# Reading a nanobody interface, one side chain at a time

Our target is a heavy-metal-associated domain-containing protein from Eubacteriales, possibly just one domain of it.

Target sequence: MNQVHYNVSGLINNPVKTQVKNVLEEIDGVQKVNIDLGRSTVEVHYNDPADDCSIRNAIEHVGCKVND

The site spans two helical stretches, around Glu26 and from Asp52 to His61, and neighbouring loops carrying Asp28, Asp48, Pro49 and Asp51. Our binder is a nanobody that reaches it through its three variable loops, CDR1 to CDR3.

Starting nanobody: QVQLVESGGGLVQAGGSLRLSCAASGRTFSHSVMGWFRQAQGKEREFVATISRRGSSTYYTNSVKGRFTISRDDATNTVYLQMNSLKPEDTAIYYCAAMDFLLRNGYDRESKYYYWGQGTQVTVSS

The two are predicted to dock like this:
């Protein structure tokens, strides 16, 4: 089991949070998604074939940005 | 902009083999899930194969399992489709396609792929 923790800009409200959660949960291998609007963070637990790049791509596909 | 360019198509006898290549340019290849679709004359385009971003998972339509192999080479930004034991019913235009992340319930649906090549013709003679 792998996990990532990202700081994410663009998590402005609950509709965006739901949109990000929904797209991440559609990724093959994603097991658990935790989004904290107050801290602007996204935590994802995953196995293969999911990976950090696919998770980042999905967050940005919604229109958010992953900050390093 | 992503550009996908297929090559390796041609005429081959039944039972023969052919390897298709798809070179990606204008975008980071390693960020994409890659797939192959095909369209025979008079038919709808159908899923053939897909490969995960890191190459760890592959998926095939039932009619090609055991005969076709999808693979990727990140050093050359190229995805391949090795086609063995070819049959006349494999005759089609083969398209390379890409999407940004592998969907558990959408990898075989062409509407989920955003980037497409021009296609390469494969003709298997009887």
């Amino acid at each position: 089991m792998n996990q990532v923790h990202y700081n994410v800009s663009g998590l402005i409200n609950n509709p965006v949070k739901t949109q990000v959660k929904n797209v991440l949960e559609e990724i093959d291998g994603v097991q658990k998604v935790n989004i904290d609007l107050g801290r602007s963070t996204v935590e994802v637990h995953y196995n293969d074939p999911a990976d950090d790049c696919s998770i980042r791509n999905a967050i940005e596909h919604v229109g958010c940005k992953v900050n390093d | 902009q992503v550009q996908l360019v297929e090559s390796g198509g041609g005429l081959v006898q039944a039972g023969g083999s052919l390897r298709l290549s798809c070179a990606a340019s204008g975008r980071t290849f390693s960020h994409s899930v890659m797939g192959w679709f095909r369209q025979a004359q008079g038919k709808e385009r159908e899923f053939v194969a897909t490969i995960s971003r890191r190459g760890s998972s592959t998926y095939y339509t039932n009619s090609v399992k055991g005969r076709f192999t999808i693979s990727r080479d990140d050093a050359t930004n190229t995805v391949y489709l090795q086609m063995n034991s070819l049959k006349p019913e494999d005759t089609a235009i083969y398209y390379c396609a890409a999407m940004d992340f592998l969907l558990r319930n959408g990898y075989d649906r062409e509407s989920k792929y955003y980037y497409w090549g021009q296609g390469t013709q494969v003709t298997v003679s009887s």

Numbering runs sequentially along each chain, without an antibody scheme. Every structure and binding effect here comes from computation, with nothing measured. Each design edits the current lead, initially the starting nanobody, and is compared with it.

## 1. Y114F

We begin in CDR3, where Tyr114 rests against target His61 and hydrogen-bonds to it. Phenylalanine removes the hydroxyl.

Predicted binding is essentially unchanged, and we keep the starting nanobody. The hydroxyl seems dispensable, though the variant's pose is too uncertain to confirm why.

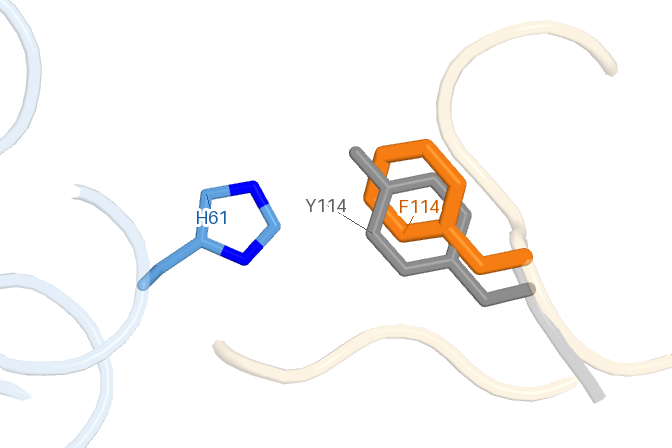
Y114F beside target His61, with the old side chain gray, the new one orange and target residues blue. In every panel, a dashed line is a polar contact in that particular model; a bond that most other predictions lack is treated as absent in the text.

## 2. S30I

Ser30, in CDR1, has no lasting contact with the target. Here it becomes isoleucine.

This makes little difference to predicted binding, so the lead stays. Ile30 makes no stable contact either, and presumably has nothing to bury itself against.

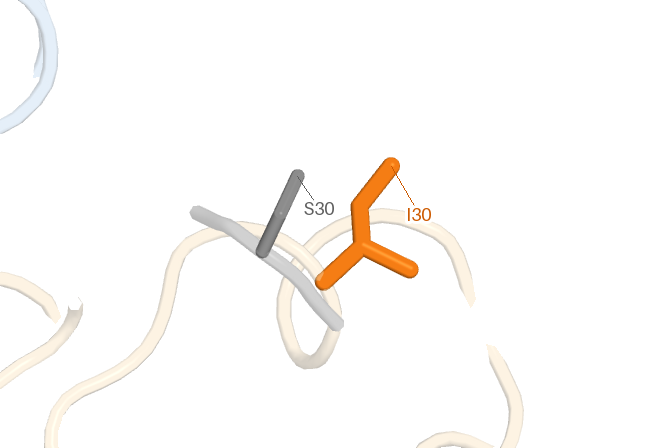
S30I, with no target residue near enough to draw.

## 3. F101L

Phe101, in CDR3, nestles among target Val23, Ile27, Ser54, Asn57, Ala58 and His61. Leucine is also hydrophobic, but smaller.

Predicted binding is reduced, and phenylalanine stays. No reliable pose emerges, but a plausible reading is that leucine underfills this partly hydrophobic patch between the helices.

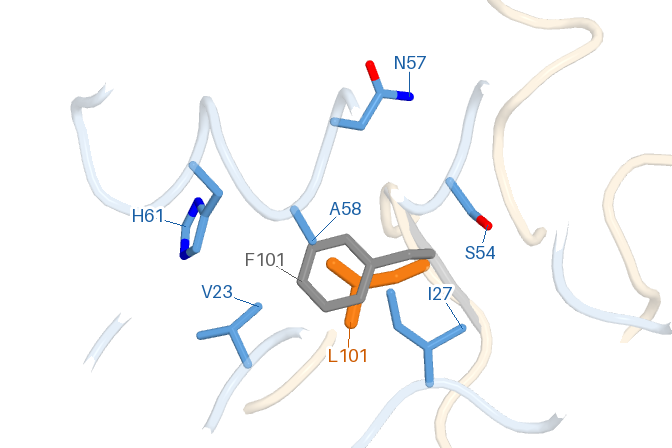
F101L among target Val23, Ile27, Ser54, Asn57, Ala58 and His61.

## 4. L103Y

Further along CDR3, Leu103 lies against target Glu26. We replace it with tyrosine.

Predicted binding improves, and this becomes the current lead. Tyr103 still touches Glu26, and its polar-tipped ring may suit a glutamate better. Nearby, binder Asp100 gains a hydrogen bond to target His61, binder Arg104 settles against target Ile27, and binder Phe101 loses its packing with target Asn57, so a loop adjustment may contribute.

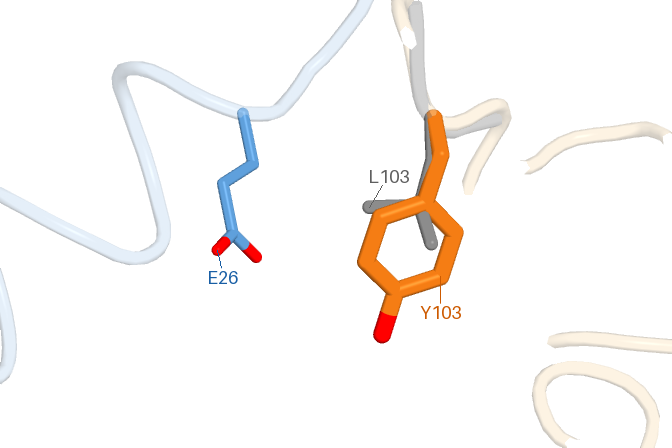
L103Y beside target Glu26.

## 5. S56I

In CDR2, Ser56 hydrogen-bonds to target Asp48. The edit substitutes a branched hydrocarbon, isoleucine.

The result is reduced predicted binding, and we retain serine. Ile56 touches Asp48 but cannot hydrogen-bond through its side chain; bulk beside this carboxylate is probably unwelcome.

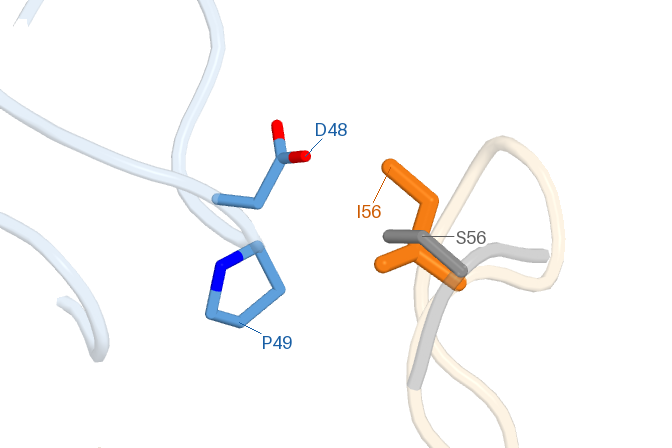
S56I near target Asp48 and Pro49.

## 6. R104E

Arg104, in CDR3, hydrogen-bonds to the backbone of target Glu25, Ile27 and Val30, pairs backbone to backbone with Glu26, and leans on Ile27 and Asp28. Glutamate reverses its charge.

Predicted binding is sharply reduced, and the edit is dropped. The complex cannot be placed with confidence. Glutamate likely fails to donate hydrogen bonds to the backbone carbonyls, while adding negative charge to an acidic region.

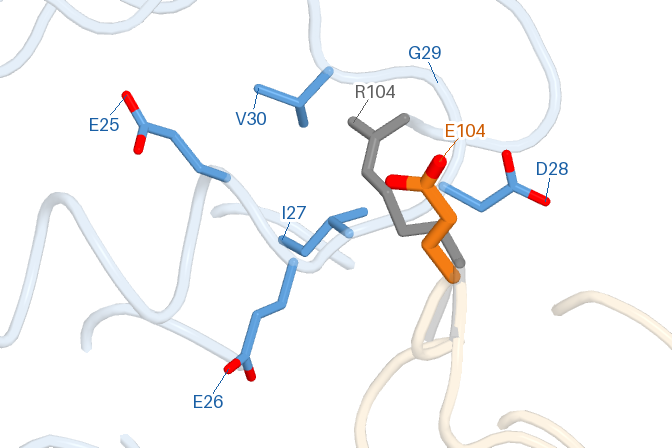
R104E beside target residues Glu25 through Val30.

## 7. S57A

Ser57, in CDR2, sits against target Pro49. Alanine takes away its hydroxyl.

We see improved predicted binding, and carry Ala57 forward. The Pro49 contact remains. A methyl group probably matches proline's nonpolar ring better, with no hydroxyl to strip of water.

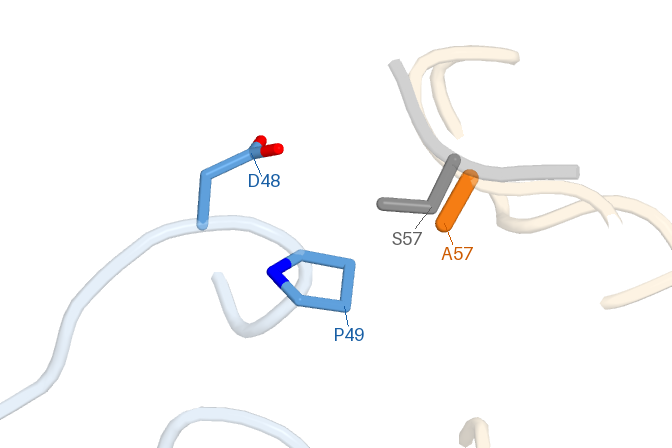
S57A near target Asp48 and Pro49.

## 8. R104F

Binder Arg104 holds the target backbone between Glu25 and Val30 and rests on Asp28. This time it becomes phenylalanine.

A large reduction in predicted binding follows, so arginine remains. There is no dependable pose, but the ring has no hydrogen-bond donor, which suggests that bulk cannot replace polar contacts here.

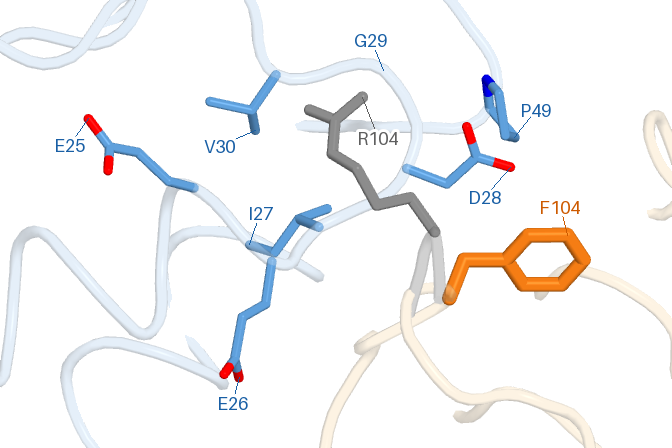
R104F, laid onto the earlier design's pose, near target Glu25 through Val30 and Pro49.

## 9. R104G

Now glycine removes the side chain with which binder Arg104 reaches that same target loop.

Predicted binding is heavily reduced, and the lead stands. The pose is again uncertain. Glycine could in principle keep the backbone pairing with target Glu26, so the side chain itself appears important, though added flexibility may also hurt.

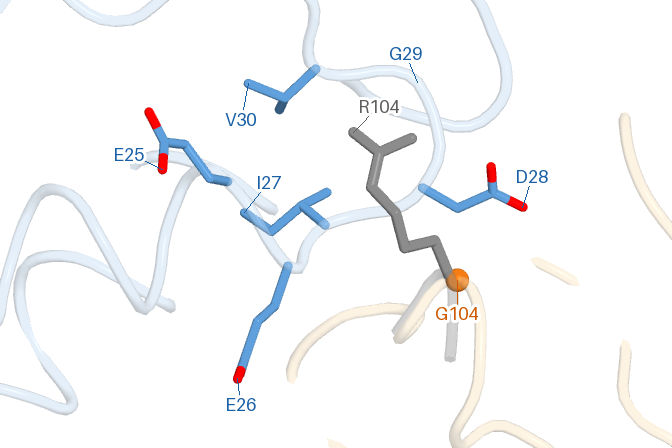
R104G beside target residues Glu25 through Val30.

## 10. R54E

Arg54, in CDR2, forms a salt bridge with target Asp51 in the current lead. We swap it for glutamate.

Predicted binding drops steeply, and we discard the edit. Without a trustworthy pose we can only infer the cause: repulsion from target Asp51 and the neighbouring aspartates.

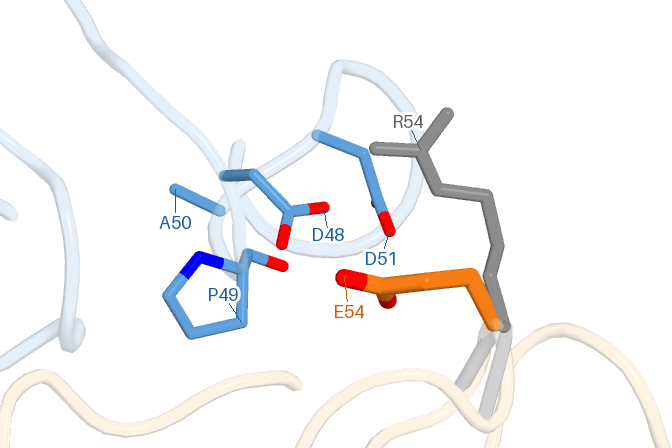
R54E, laid onto the earlier design's pose, near target Asp48, Pro49, Ala50 and Asp51.

## 11. R54Q

The same binder arginine, the partner of target Asp51, now becomes neutral glutamine.

Predicted binding holds about level, and Arg54 stays. Gln54 touches Asp51 without a salt bridge. Together with the glutamate result, this suggests that avoiding negative charge matters more than supplying positive charge.

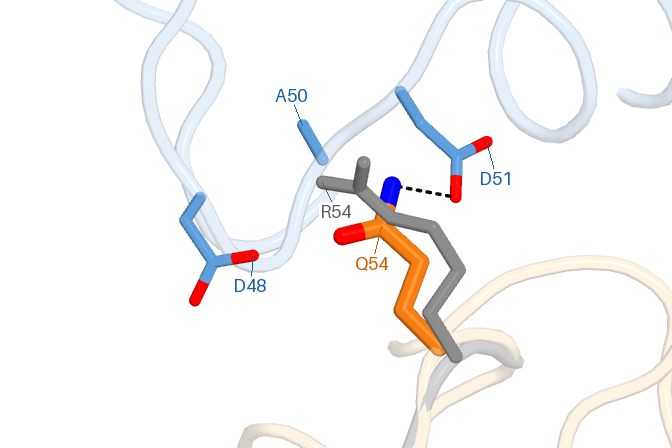
R54Q near target Asp48, Ala50 and Asp51.

## 12. S56R

We return to binder Ser56 and its hydrogen bond with target Asp48, this time introducing arginine.

Predicted binding is reduced, leaving the lead in place. Arg56 does touch Asp48 and form a salt bridge, so the contacts alone don't explain the loss. Taken with isoleucine, it suggests that this position prefers a small residue.

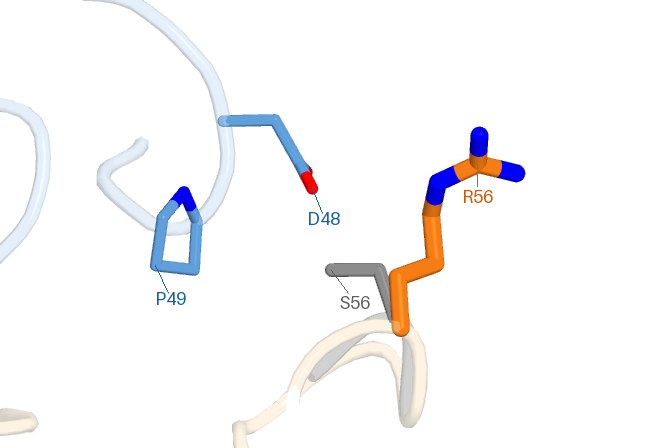
S56R near target Asp48 and Pro49.

## 13. Y59K

Tyr59, in CDR2, hydrogen-bonds to target Asp28. Lysine offers a flexible chain with a positive tip.

With predicted binding improved, this is our new lead. Lys59 forms a salt bridge with Asp28, and the charge pairing is the likely benefit. Binder Tyr114 also regains its packing and hydrogen bond with target His61.

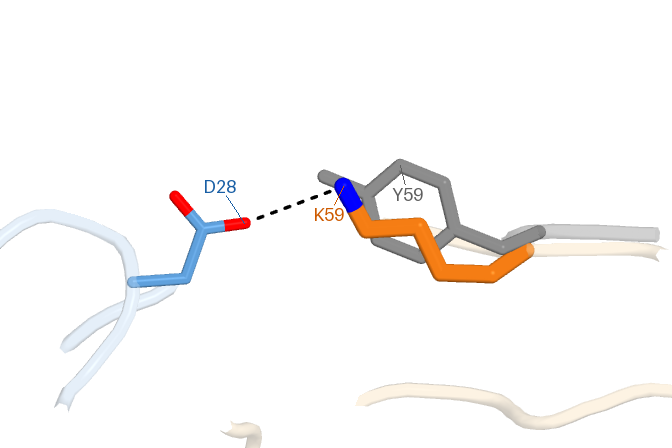
Y59K beside target Asp28.

## 14. Y103W

Binder Tyr103 lies against target Glu26. Tryptophan enlarges the ring system.

The edit reduces predicted binding, so we keep tyrosine. Trp103 still touches Glu26, and the contacts offer no explanation. Tyrosine's size or hydroxyl may simply fit better than either leucine or tryptophan.

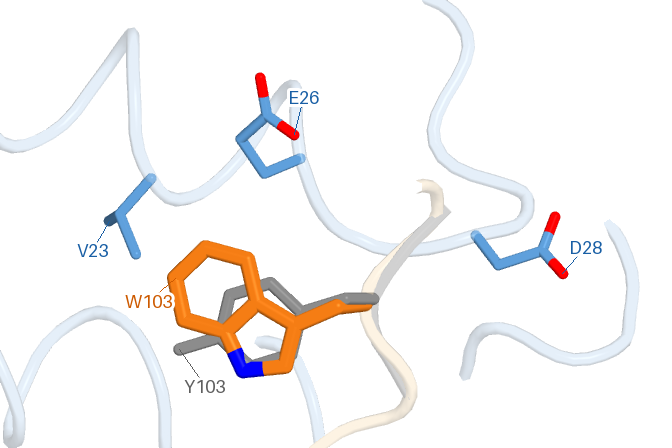
Y103W near target Val23, Glu26 and Asp28.

## 15. H31Q

His31, in CDR1, touches target Cys53 and makes a backbone hydrogen bond with target Asn57. It becomes glutamine.

Predicted binding barely moves, and histidine is retained. Gln31 keeps the Cys53 contact without the hydrogen bond, which therefore seems to contribute little.

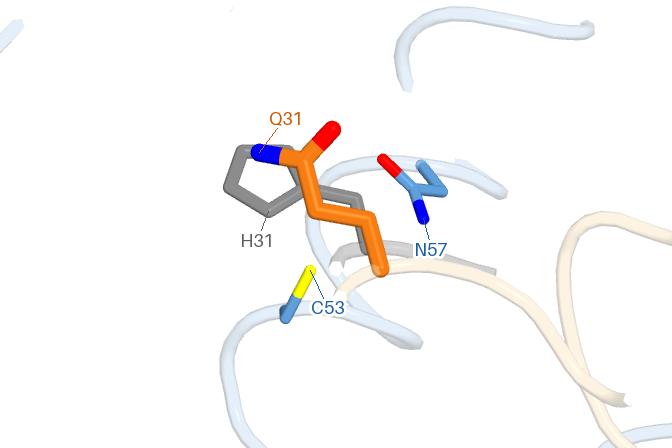
H31Q near target Cys53 and Asn57.

## 16. R104K

Binder Arg104 still bonds to the backbone of target Glu25, Glu26, Ile27 and Val30. We now try lysine.

Predicted binding is about the same, and the lead keeps arginine. Lys104 preserves the bonds to Glu25 and Glu26 and the contact with Asp28, but not the bonds to Ile27 and Val30. Across all the substitutions here, the requirement seems to be a long, positive hydrogen-bond donor.

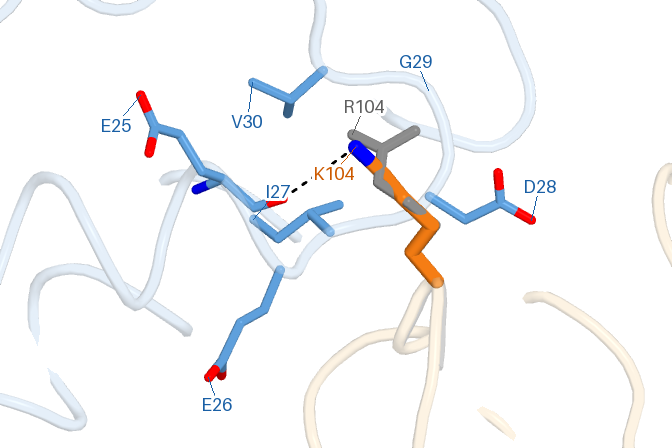
R104K beside target residues Glu25 through Val30.

## 17. R53I

Arg53, in CDR2, touches target Asp51 and Cys53 and forms a salt bridge with Asp51. Isoleucine is shorter and uncharged.

Predicted binding is improved, and Ile53 joins the lead. It lies against target Cys53 and Ser54, while binder Phe101 gains contact with target Glu26. Besides the old arginine's salt bridge, the binder loses the one from Arg54 to Asp51, the hydrogen bond from Ser56 to Asp48, and the packing of Leu102 on Asp28. A snug fit against the helix may outweigh these losses.

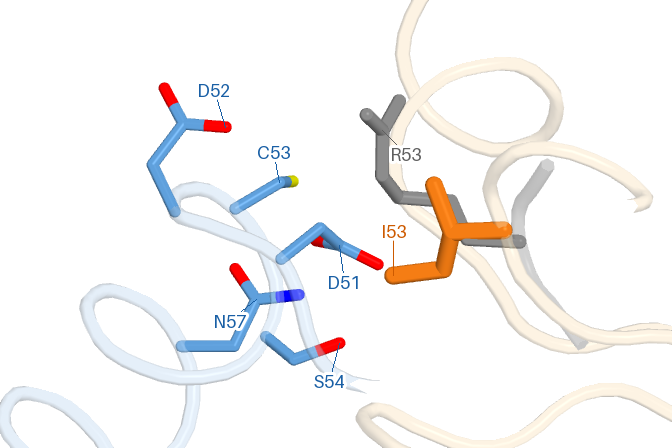
R53I near target Asp51, Asp52, Cys53, Ser54 and Asn57.

## 18. Y114E

In the current lead, binder Tyr114 no longer touches the target consistently. We change it to glutamate.

Predicted binding is effectively unchanged, so the edit is not kept. Glu114 finds no regular partner either, although binder Leu102 regains its packing on target Asp28. The position appears peripheral enough to tolerate negative charge.

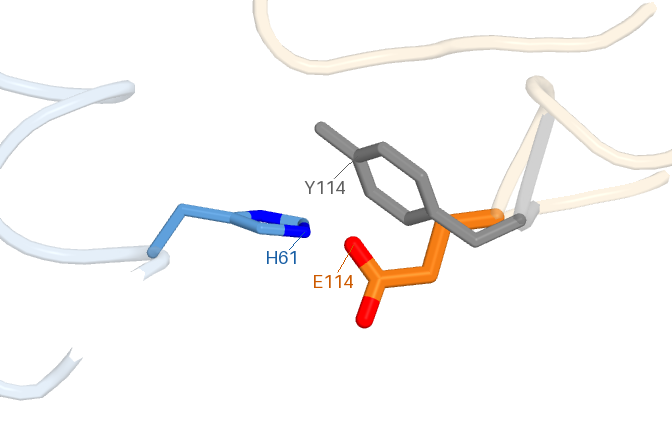
Y114E near target His61.

## 19. L102N

Leu102, in CDR3, pairs backbone to backbone with target Asp28 and rests on target Pro49. Asparagine is similar in size but polar.

Predicted binding is greatly reduced, and leucine stays. Asn102 keeps the backbone bond but loses Pro49, and binder Phe101 loses its contact with target Glu26. Leucine's hydrophobic packing probably helps seat the whole loop.

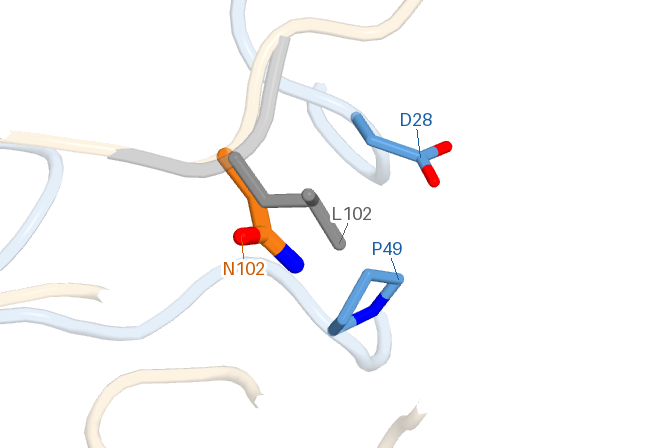
L102N near target Asp28 and Pro49.

## What this target wants

The best design overall carries R53I/S57A/Y59K/L103Y. Its predicted binding is greatly improved over the start, and its interface is modelled with confidence.

Final nanobody: QVQLVESGGGLVQAGGSLRLSCAASGRTFSHSVMGWFRQAQGKEREFVATISIRGSATKYTNSVKGRFTISRDDATNTVYLQMNSLKPEDTAIYYCAAMDFLYRNGYDRESKYYYWGQGTQVTVSS

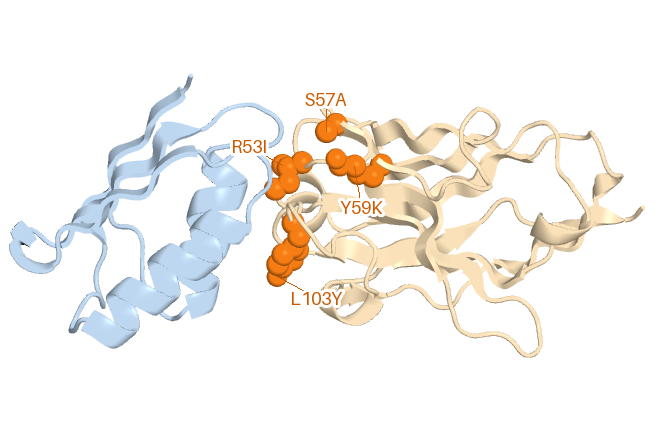
The final complex, with the target pale blue, the binder pale orange and side chains that differ from the start as orange spheres.

CDR3 carries the core of the interface. The predictions favor phenylalanine at binder position 101 between the target's helices, hydrophobic leucine at 102 against target Pro49, tyrosine at 103 against target Glu26, and arginine or lysine at 104 for the target backbone around Glu25.

In CDR2, they favor isoleucine at 53 against target Cys53 and Ser54, a small serine at 56, alanine at 57 against target Pro49, and lysine at 59 opposite target Asp28. Binder Arg54 ends up bridging to target Asp52, though glutamine served about as well earlier. Binder positions 30, 31 and 114 tolerate the edits tried.

The predictions argue against negative charge at 54 or 104, an uncharged residue at 104, bulk at 56, leucine at 101, a polar residue at 102 and tryptophan at 103. Although the site is acidic, they reward positive charge only in particular places, and elsewhere favor a close nonpolar fit.